Interviewer: The target is a MarR family winged helix-turn-helix transcriptional regulator from Roseobacter: MKPTTTDKDGHLRLQDQVCFSLYSASRMVTKAHGLLLKELGVTYPQYLALLMLWEQDGILVSEIAAALEIDAGTATPLMQRLEKLGLVERVRCDQDERRVRVYLTALGKASYDKALSVPDGLGEAMGLDPENARRLVAEMQMIKAQITKWLDPEQT

The starting design is a 63-residue minibinder: NDFELVEELIARLKELLVDNNAVDEEDLKDIGKSVKKVYKKSGGDIFKVIEAIDMLIDIFFPQ

The predicted pose of the binder on its target:
Amino acid sequence: MKPTTTDKDGHLRLQDQVCFSLYSASRMVTKAHGLLLKELGVTYPQYLALLMLWEQDGILVSEIAAALEIDAGTATPLMQRLEKLGLVERVRCDQDERRVRVYLTALGKASYDKALSVPDGLGEAMGLDPENARRLVAEMQMIKAQITKWLDPEQT
Amino acid sequence: NDFELVEELIARLKELLVDNNAVDEEDLKDIGKSVKKVYKKSGGDIFKVIEAIDMLIDIFFPQ
Repeated sequence: MKPTTTDKDGHLRLQDQVCFSLYSASRMVTKAHGLLLKELGVTYPQYLALLMLWEQDGILVSEIAAALEIDAGTATPLMQRLEKLGLVERVRCDQDERRVRVYLTALGKASYDKALSVPDGLGEAMGLDPENARRLVAEMQMIKAQITKWLDPEQT
Repeated sequence: NDFELVEELIARLKELLVDNNAVDEEDLKDIGKSVKKVYKKSGGDIFKVIEAIDMLIDIFFPQ
């Protein structure tokens, strides 16, 4: 594909189309998740936190914050909300009272069954099979890594 | 000063969440503390505060 940059026509640059496509797709995916998550009764950030806990219980709040790429200050209210919903329990570590581990309750563990349809539903909504979905995730991770490197080249 | 701006942003966020029945009084208290904590830990970075507010909306606002 050749980008067209004629000033007369005002053509959009290729990079502008890519950035808009990412932005636009992200908004549509968020909307689709909202519909798919109704029966779970959780928001998307709450769902992402549950995904981590379903994979490995007893994770530190700080570890969840890092994985979700959110500020530690917003991870606390996220976990507190999940606890209020009865899905998790927060346990302060004996060795370091500033460290808080998050454990699924019985209800939180059982909610996994309700979540089993979410990945299939999203795949259907987006028209992605599992192989193409994995490839897309890898491409997004690559873009993020390159931007991170570009923003702070001294890290490498 | 920028702390007064942060207090105004917190007030607006709380109004948004209350108007949409997204939170209760305990949540509002936690939200205010979280935004102030982000501001303090970032060394007064208002862009970090804006990012935190965006995430808090996503956390509490059902889609």

What does the site look like?

Designer: It is mostly helical. Target residues Ile70 and Asp71 lead into a helix bearing Gly73, Thr74, Thr76, Pro77 and Leu78, then Gln80, Arg81 and Lys84. The target's Thr30, Thr43, Pro45 and Gln46 also belong to the site. Every structure and outcome here is computed, and none is measured.

Interviewer: Each mutant is compared with the best design so far, the reference. What does the binder replacement Asp27Glu do to the starting design?

Designer: It is predicted to boost binding. The starting design has no reliable placement, whereas Glu27, on the binder's second helix, forms a salt bridge with target Arg81 and rests against Lys84. The charge is unchanged, so the extra methylene probably supplies reach. This mutant becomes the reference.

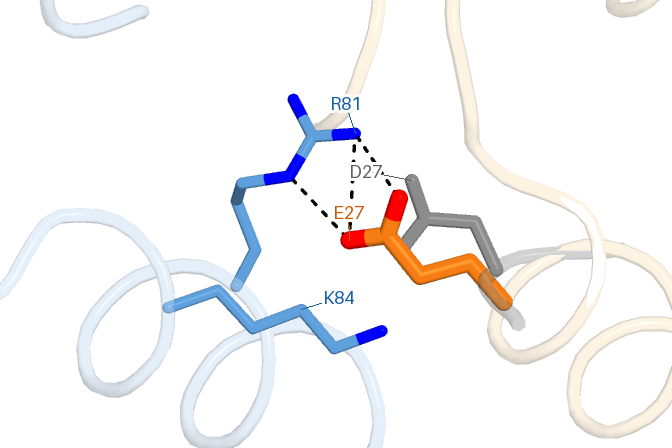
Asp27Glu, with the old side chain in gray, the new one in orange, and target Arg81 and Lys84 in blue. The close-ups each come from a single predicted structure, whose polar contacts are dashed; only those that persist from model to model count as bonds in the text.

Interviewer: What about Glu26Gln with Glu27Met?

Designer: Predicted affinity decreases sharply. In the reference, binder Glu26 pairs with target Lys84, and Glu27 with target Arg81. With both charges gone, the binder has no convincing position, plausibly for lack of those salt bridges, though neither replacement is isolated here.

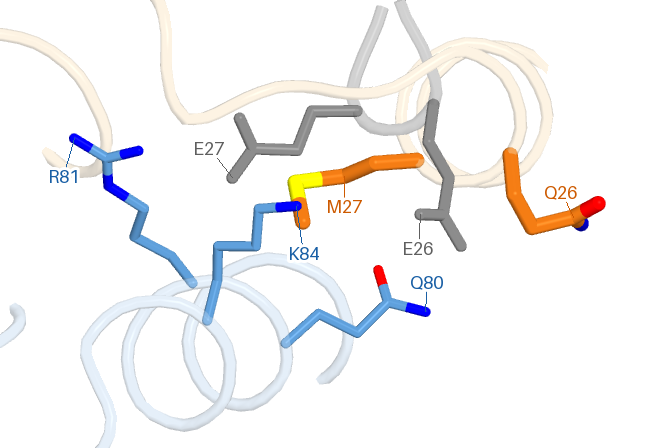
Glu26Gln and Glu27Met beside target Gln80, Arg81 and Lys84.

Interviewer: And Leu56Arg, on the binder's third helix?

Designer: The calculation disfavors it. Leucine lies against target Thr74 and Pro77. Arginine instead hydrogen-bonds to target Thr74 and the Gly73 backbone, while binder Ser34 loses its own bond to that backbone. The new polar contacts apparently fail to repay the lost bond and nonpolar packing.

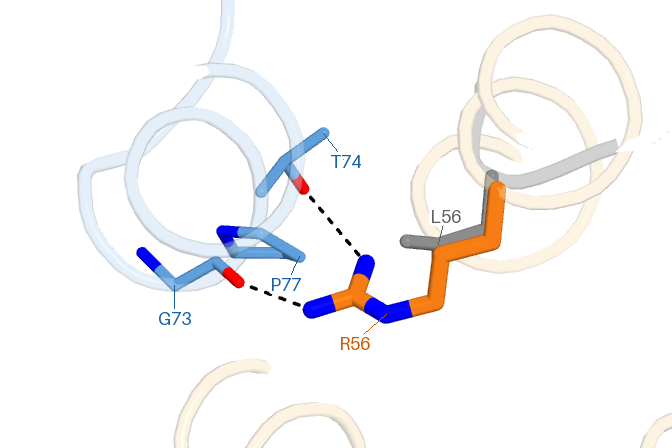
Leu56Arg with target Gly73, Thr74 and Pro77.

Interviewer: How does Glu27Gln fare alone?

Designer: It is predicted to diminish binding greatly. Glutamine is about as long as glutamate but neutral, so it cannot keep the salt bridge to target Arg81, and no dependable complex emerges. Taken with the starting aspartate, this suggests that the position needs both charge and length.

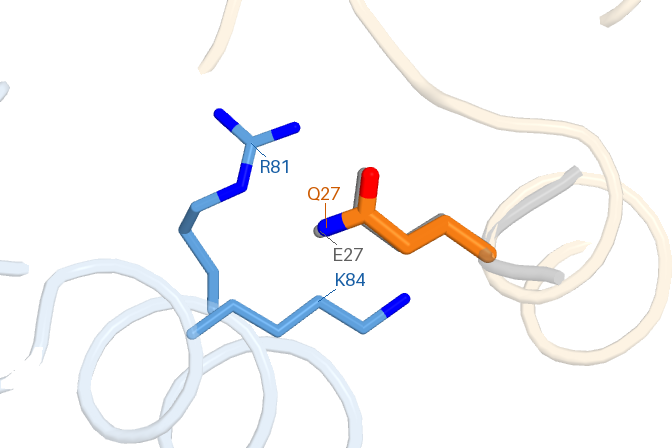
Glu27Gln laid onto the reference pose, with target Arg81 and Lys84.

Interviewer: What happens with Val23Asp and Phe60Gln?

Designer: The pair is strongly disfavored by the calculation. Binder Val23, in a loop, only grazes target Arg81, while Phe60, on the third helix, covers target Pro77 and Arg81. The mutant's placement is uncertain. Losing the aromatic face could be responsible, but so could the new charge in the loop.

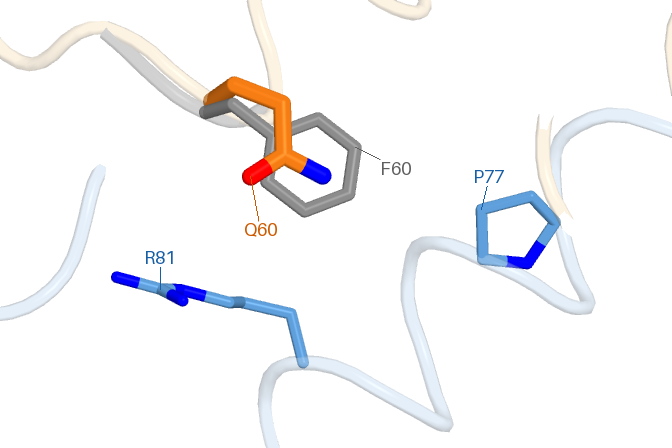
Phe60Gln with target Pro77 and Arg81.

Interviewer: And Lys37Gln, on the second helix?

Designer: Predicted affinity is essentially unchanged. Neither side chain keeps a lasting contact with the target, and the reference still carries only Asp27Glu.

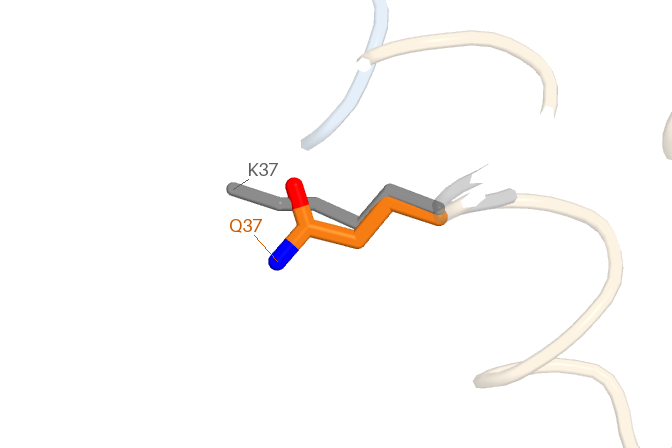
Lys37Gln, with no target residue near enough to draw.

Interviewer: What do Asp30Thr and Phe60Tyr do together?

Designer: Predicted affinity increases greatly. On the binder's second helix, Asp30 only brushes target Gln80, but threonine hydrogen-bonds to it and nestles against both it and Pro77. Having a hydroxyl and a methyl group, threonine seems suited to this mixed surface. Binder Tyr60 keeps phenylalanine's contact with target Arg81 but gives up Pro77.

Nearby, binder Asp24 and Glu26 gain packing against target Lys84, as does Glu27 against target Gln80. Neither replacement can take sole credit, and both enter the reference.

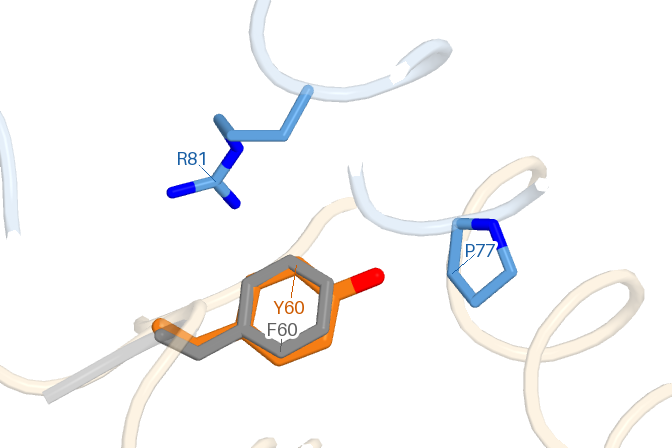
Phe60Tyr beside target Pro77 and Arg81.

Interviewer: What about Lys14Gln, on the first helix?

Designer: The calculation is indifferent to it. Neither lysine nor glutamine steadily engages the target from there, and lysine stays.

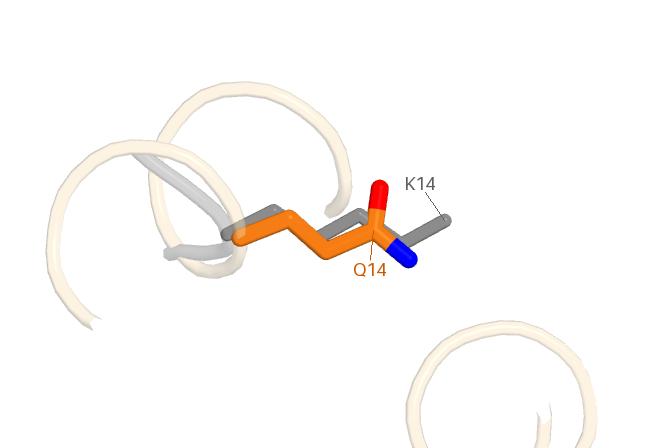
Lys14Gln, with no target residue within drawing range.

Interviewer: And Asn21Asp with Phe61Val, both in binder loops?

Designer: Predicted binding stays about level. Position 21 has no stable partner either way, and position 61 just skims target Thr43. Target Lys84 trades its salt bridge and packing with binder Glu26 for a bridge to Glu27, which leaves target Gln80. The neighboring acids may partly cover for each other. Neither replacement is kept.

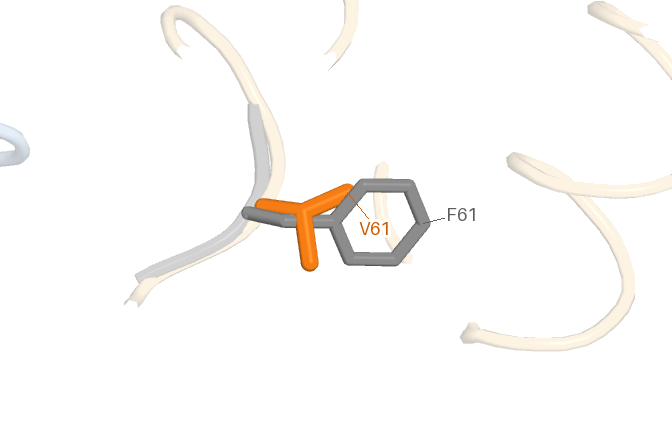
Phe61Val, with no target residue close enough to show.

Interviewer: How about Glu26Pro, Glu27Asp, Ser34Asn and Tyr60Phe?

Designer: They are predicted to diminish binding severely. In the reference, the two binder glutamates bridge to target Lys84 and Arg81, and Tyr60 leans on that arginine. Binder Ser34 bonds to the target's Gly73 backbone and touches Pro77. The mutant cannot be placed reliably. Proline removes a charge and aspartate shortens a reach, but the individual effects cannot be separated.

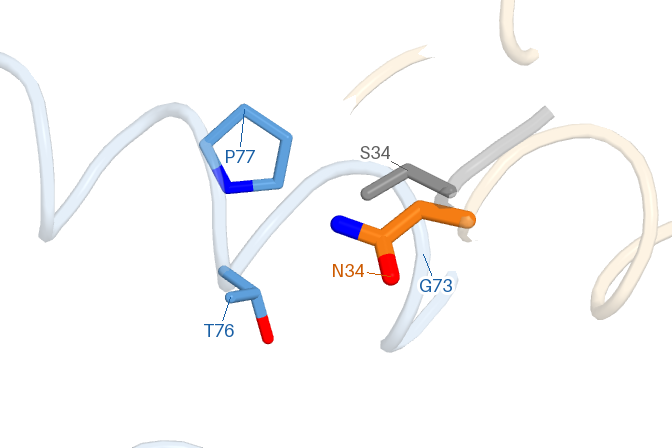
Ser34Asn with target Gly73, Thr76 and Pro77.

Interviewer: What comes of Glu27Gln, Leu56Asp, Asp58Glu and Ile59Met?

Designer: A large decrease in predicted affinity, with no trustworthy complex. Glu27Gln already has that effect alone in an earlier reference, so it may suffice. Leu56Asp also puts a charge where leucine meets target Thr74 and Pro77.

In the reference, binder Asp58 and Ile59 make backbone hydrogen bonds to target Thr43 and sit against Pro45, and Ile59 also reaches target Gln46 and Leu78. Whether their replacements are tolerated remains open.

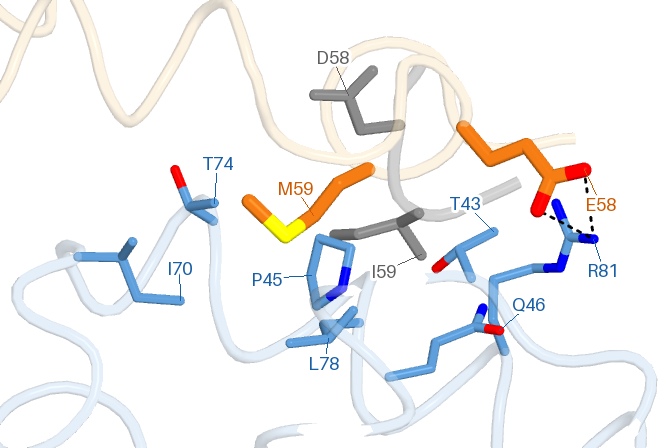
Asp58Glu and Ile59Met amid target residues including Thr43, Pro45, Gln46 and Leu78.

Interviewer: And Thr30Asp, Glu51Asp, Tyr60Phe and Phe61Ile?

Designer: Predicted affinity hardly moves, so the reference stands. Binder Asp30 again only brushes target Gln80, Phe60 regains target Pro77, and the acids' extra packing disappears. Binder position 51 stays out of steady contact, and 61 still skims target Thr43.

This undoes a strongly favored pair without an evident penalty, which the contacts do not explain. The other two replacements may compensate, or the earlier gain may be less secure than it looks.

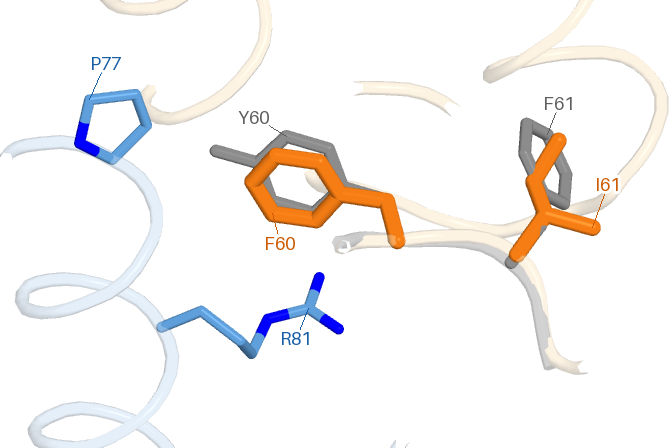
Tyr60Phe and Phe61Ile with target Pro77 and Arg81.

Interviewer: What does Lys37Gln do in the present reference?

Designer: Again, it makes no appreciable difference to predicted binding. Neither residue has a consistent target partner, and the replacement is dropped.

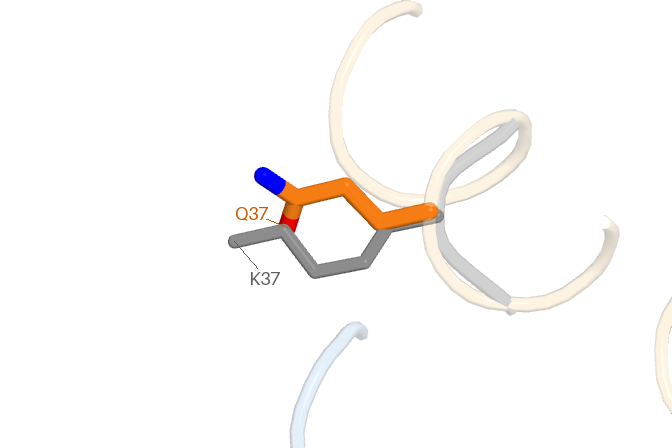
Lys37Gln, with no target residue close enough to appear.

Interviewer: What about Asp24Ala, Glu26Ala, Glu27Asp and Ala52Leu?

Designer: The calculation heavily disfavors this mutant and finds no clear docking position. The alanines remove both salt bridges to target Lys84, and aspartate shortens the partner of target Arg81. Leucine adds bulk where binder Ala52 lightly meets target Thr74. Disrupting the acidic cluster is a likely cause, though crowding could contribute.

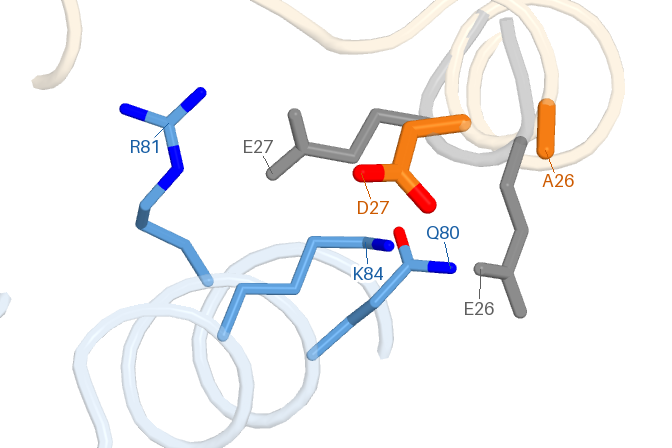
Glu26Ala and Glu27Asp laid onto the reference pose, with target Gln80, Arg81 and Lys84.

Interviewer: And Asp2Lys, Phe3Glu, Ser34Gly and Ile53Val?

Designer: Together they are predicted to boost binding, and all four join the reference. Binder positions 2, 3 and 53 have no persistent target contact before or after. Glycine gives up serine's hydrogen bond to target Gly73 and its contact with Pro77, merely grazing Gly73.

Meanwhile, binder Thr30 gains packing against target Thr76, and binder Ile31 against target Pro77. Binder Asp24 and Glu26 lose packing against target Lys84 but keep their salt bridges. Removing a side chain may let the second helix settle closer, although no mutant isolates that replacement.

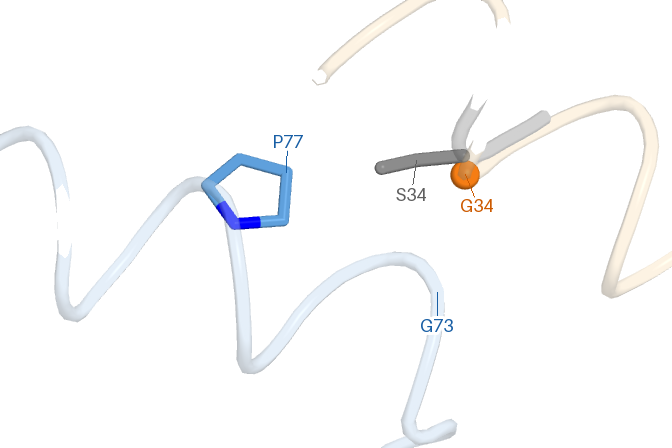
Ser34Gly beside target Gly73 and Pro77.

Interviewer: How do Ala52Asn and Phe61Tyr fare?

Designer: Predicted affinity decreases steeply. Binder Asn52 turns a faint contact with target Thr74 into a hydrogen bond, while position 61 still skims target Thr43. Binder Ile31 loses target Pro77, however, and target Lys84 shifts its salt bridge from binder Glu26 to Glu27, losing its packing with the latter. Added bulk may disturb the fit, but either replacement could be responsible.

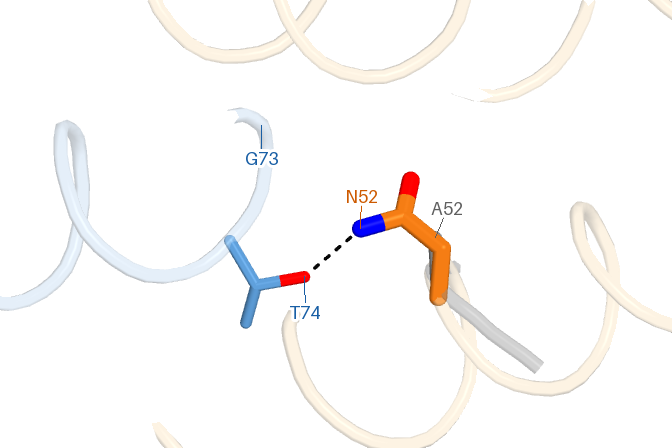
Ala52Asn with target Gly73 and Thr74.

Interviewer: What about Glu27Asn, Gly34Gln, Asp58His and Gln63Ser?

Designer: That combination is strongly disfavored by the calculation, leaving the binder's position unresolved. Asparagine cannot form a salt bridge with target Arg81, and glutamine may crowd target Gly73. Histidine changes the residue lying against target Pro45, while serine shortens the terminal residue touching target Thr30. Losing Glu27 fits the earlier pattern, without clearing the other replacements.

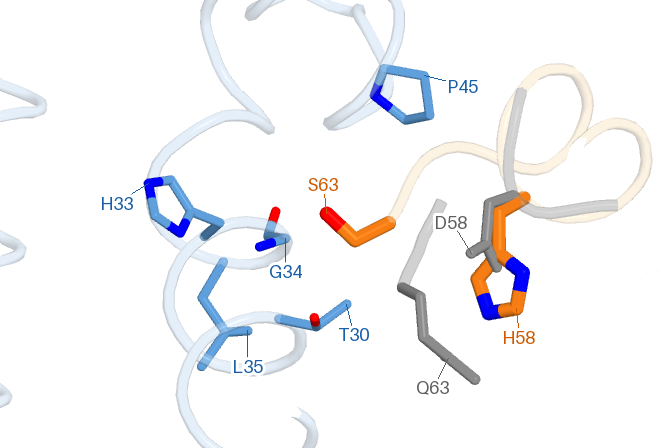
Asp58His and Gln63Ser laid onto the reference pose, with target residues including Thr30, Gly34 and Pro45.

Interviewer: Which design comes out best overall?

Designer: The one carrying Asp2Lys, Phe3Glu, Asp27Glu, Asp30Thr, Ser34Gly, Ile53Val and Phe60Tyr. Its predicted binding is far stronger than the starting design's, and its interface is modelled with confidence.

Its sequence is: NKEELVEELIARLKELLVDNNAVDEEELKTIGKGVKKVYKKSGGDIFKVIEAVDMLIDIYFPQ

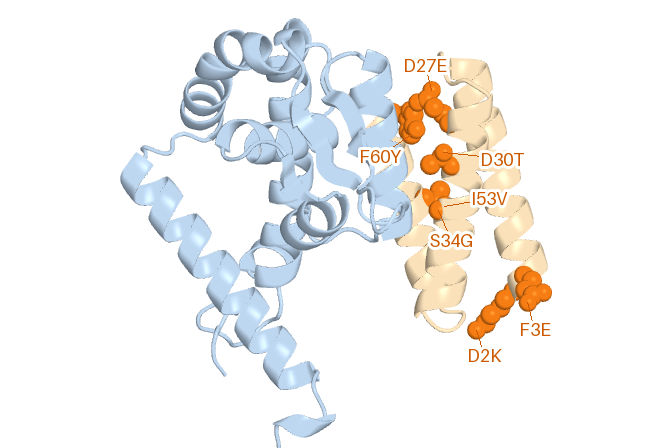
The whole final complex, with the target in pale blue, the binder in pale orange, and side chains that differ from the start as orange spheres.

Interviewer: So what does this target want from a binder?

Designer: The predictions favor an acidic cluster facing target Arg81 and Lys84. Glutamate at binder position 27 has the clearest support, apparently for both charge and reach. Binder Asp24 and Glu26 pair with the lysine, while Asn21 and the Ala22 backbone hydrogen-bond to the arginine.

Around target Pro77, they favor uncharged packing from binder Thr30, Ile31 and Leu56, with an aromatic ring at 60 against target Arg81. Small residues at binder positions 34 and 52 appear suitable, although the evidence there, as at 30 and 60, comes from combined replacements. Binder Met55, Asp58 and Ile59 cover target Pro45, the latter two adding backbone hydrogen bonds.

The predictions argue against shortening or neutralizing binder Glu27, putting a charge at 56, or giving up close packing for an extra hydrogen bond to target Thr74.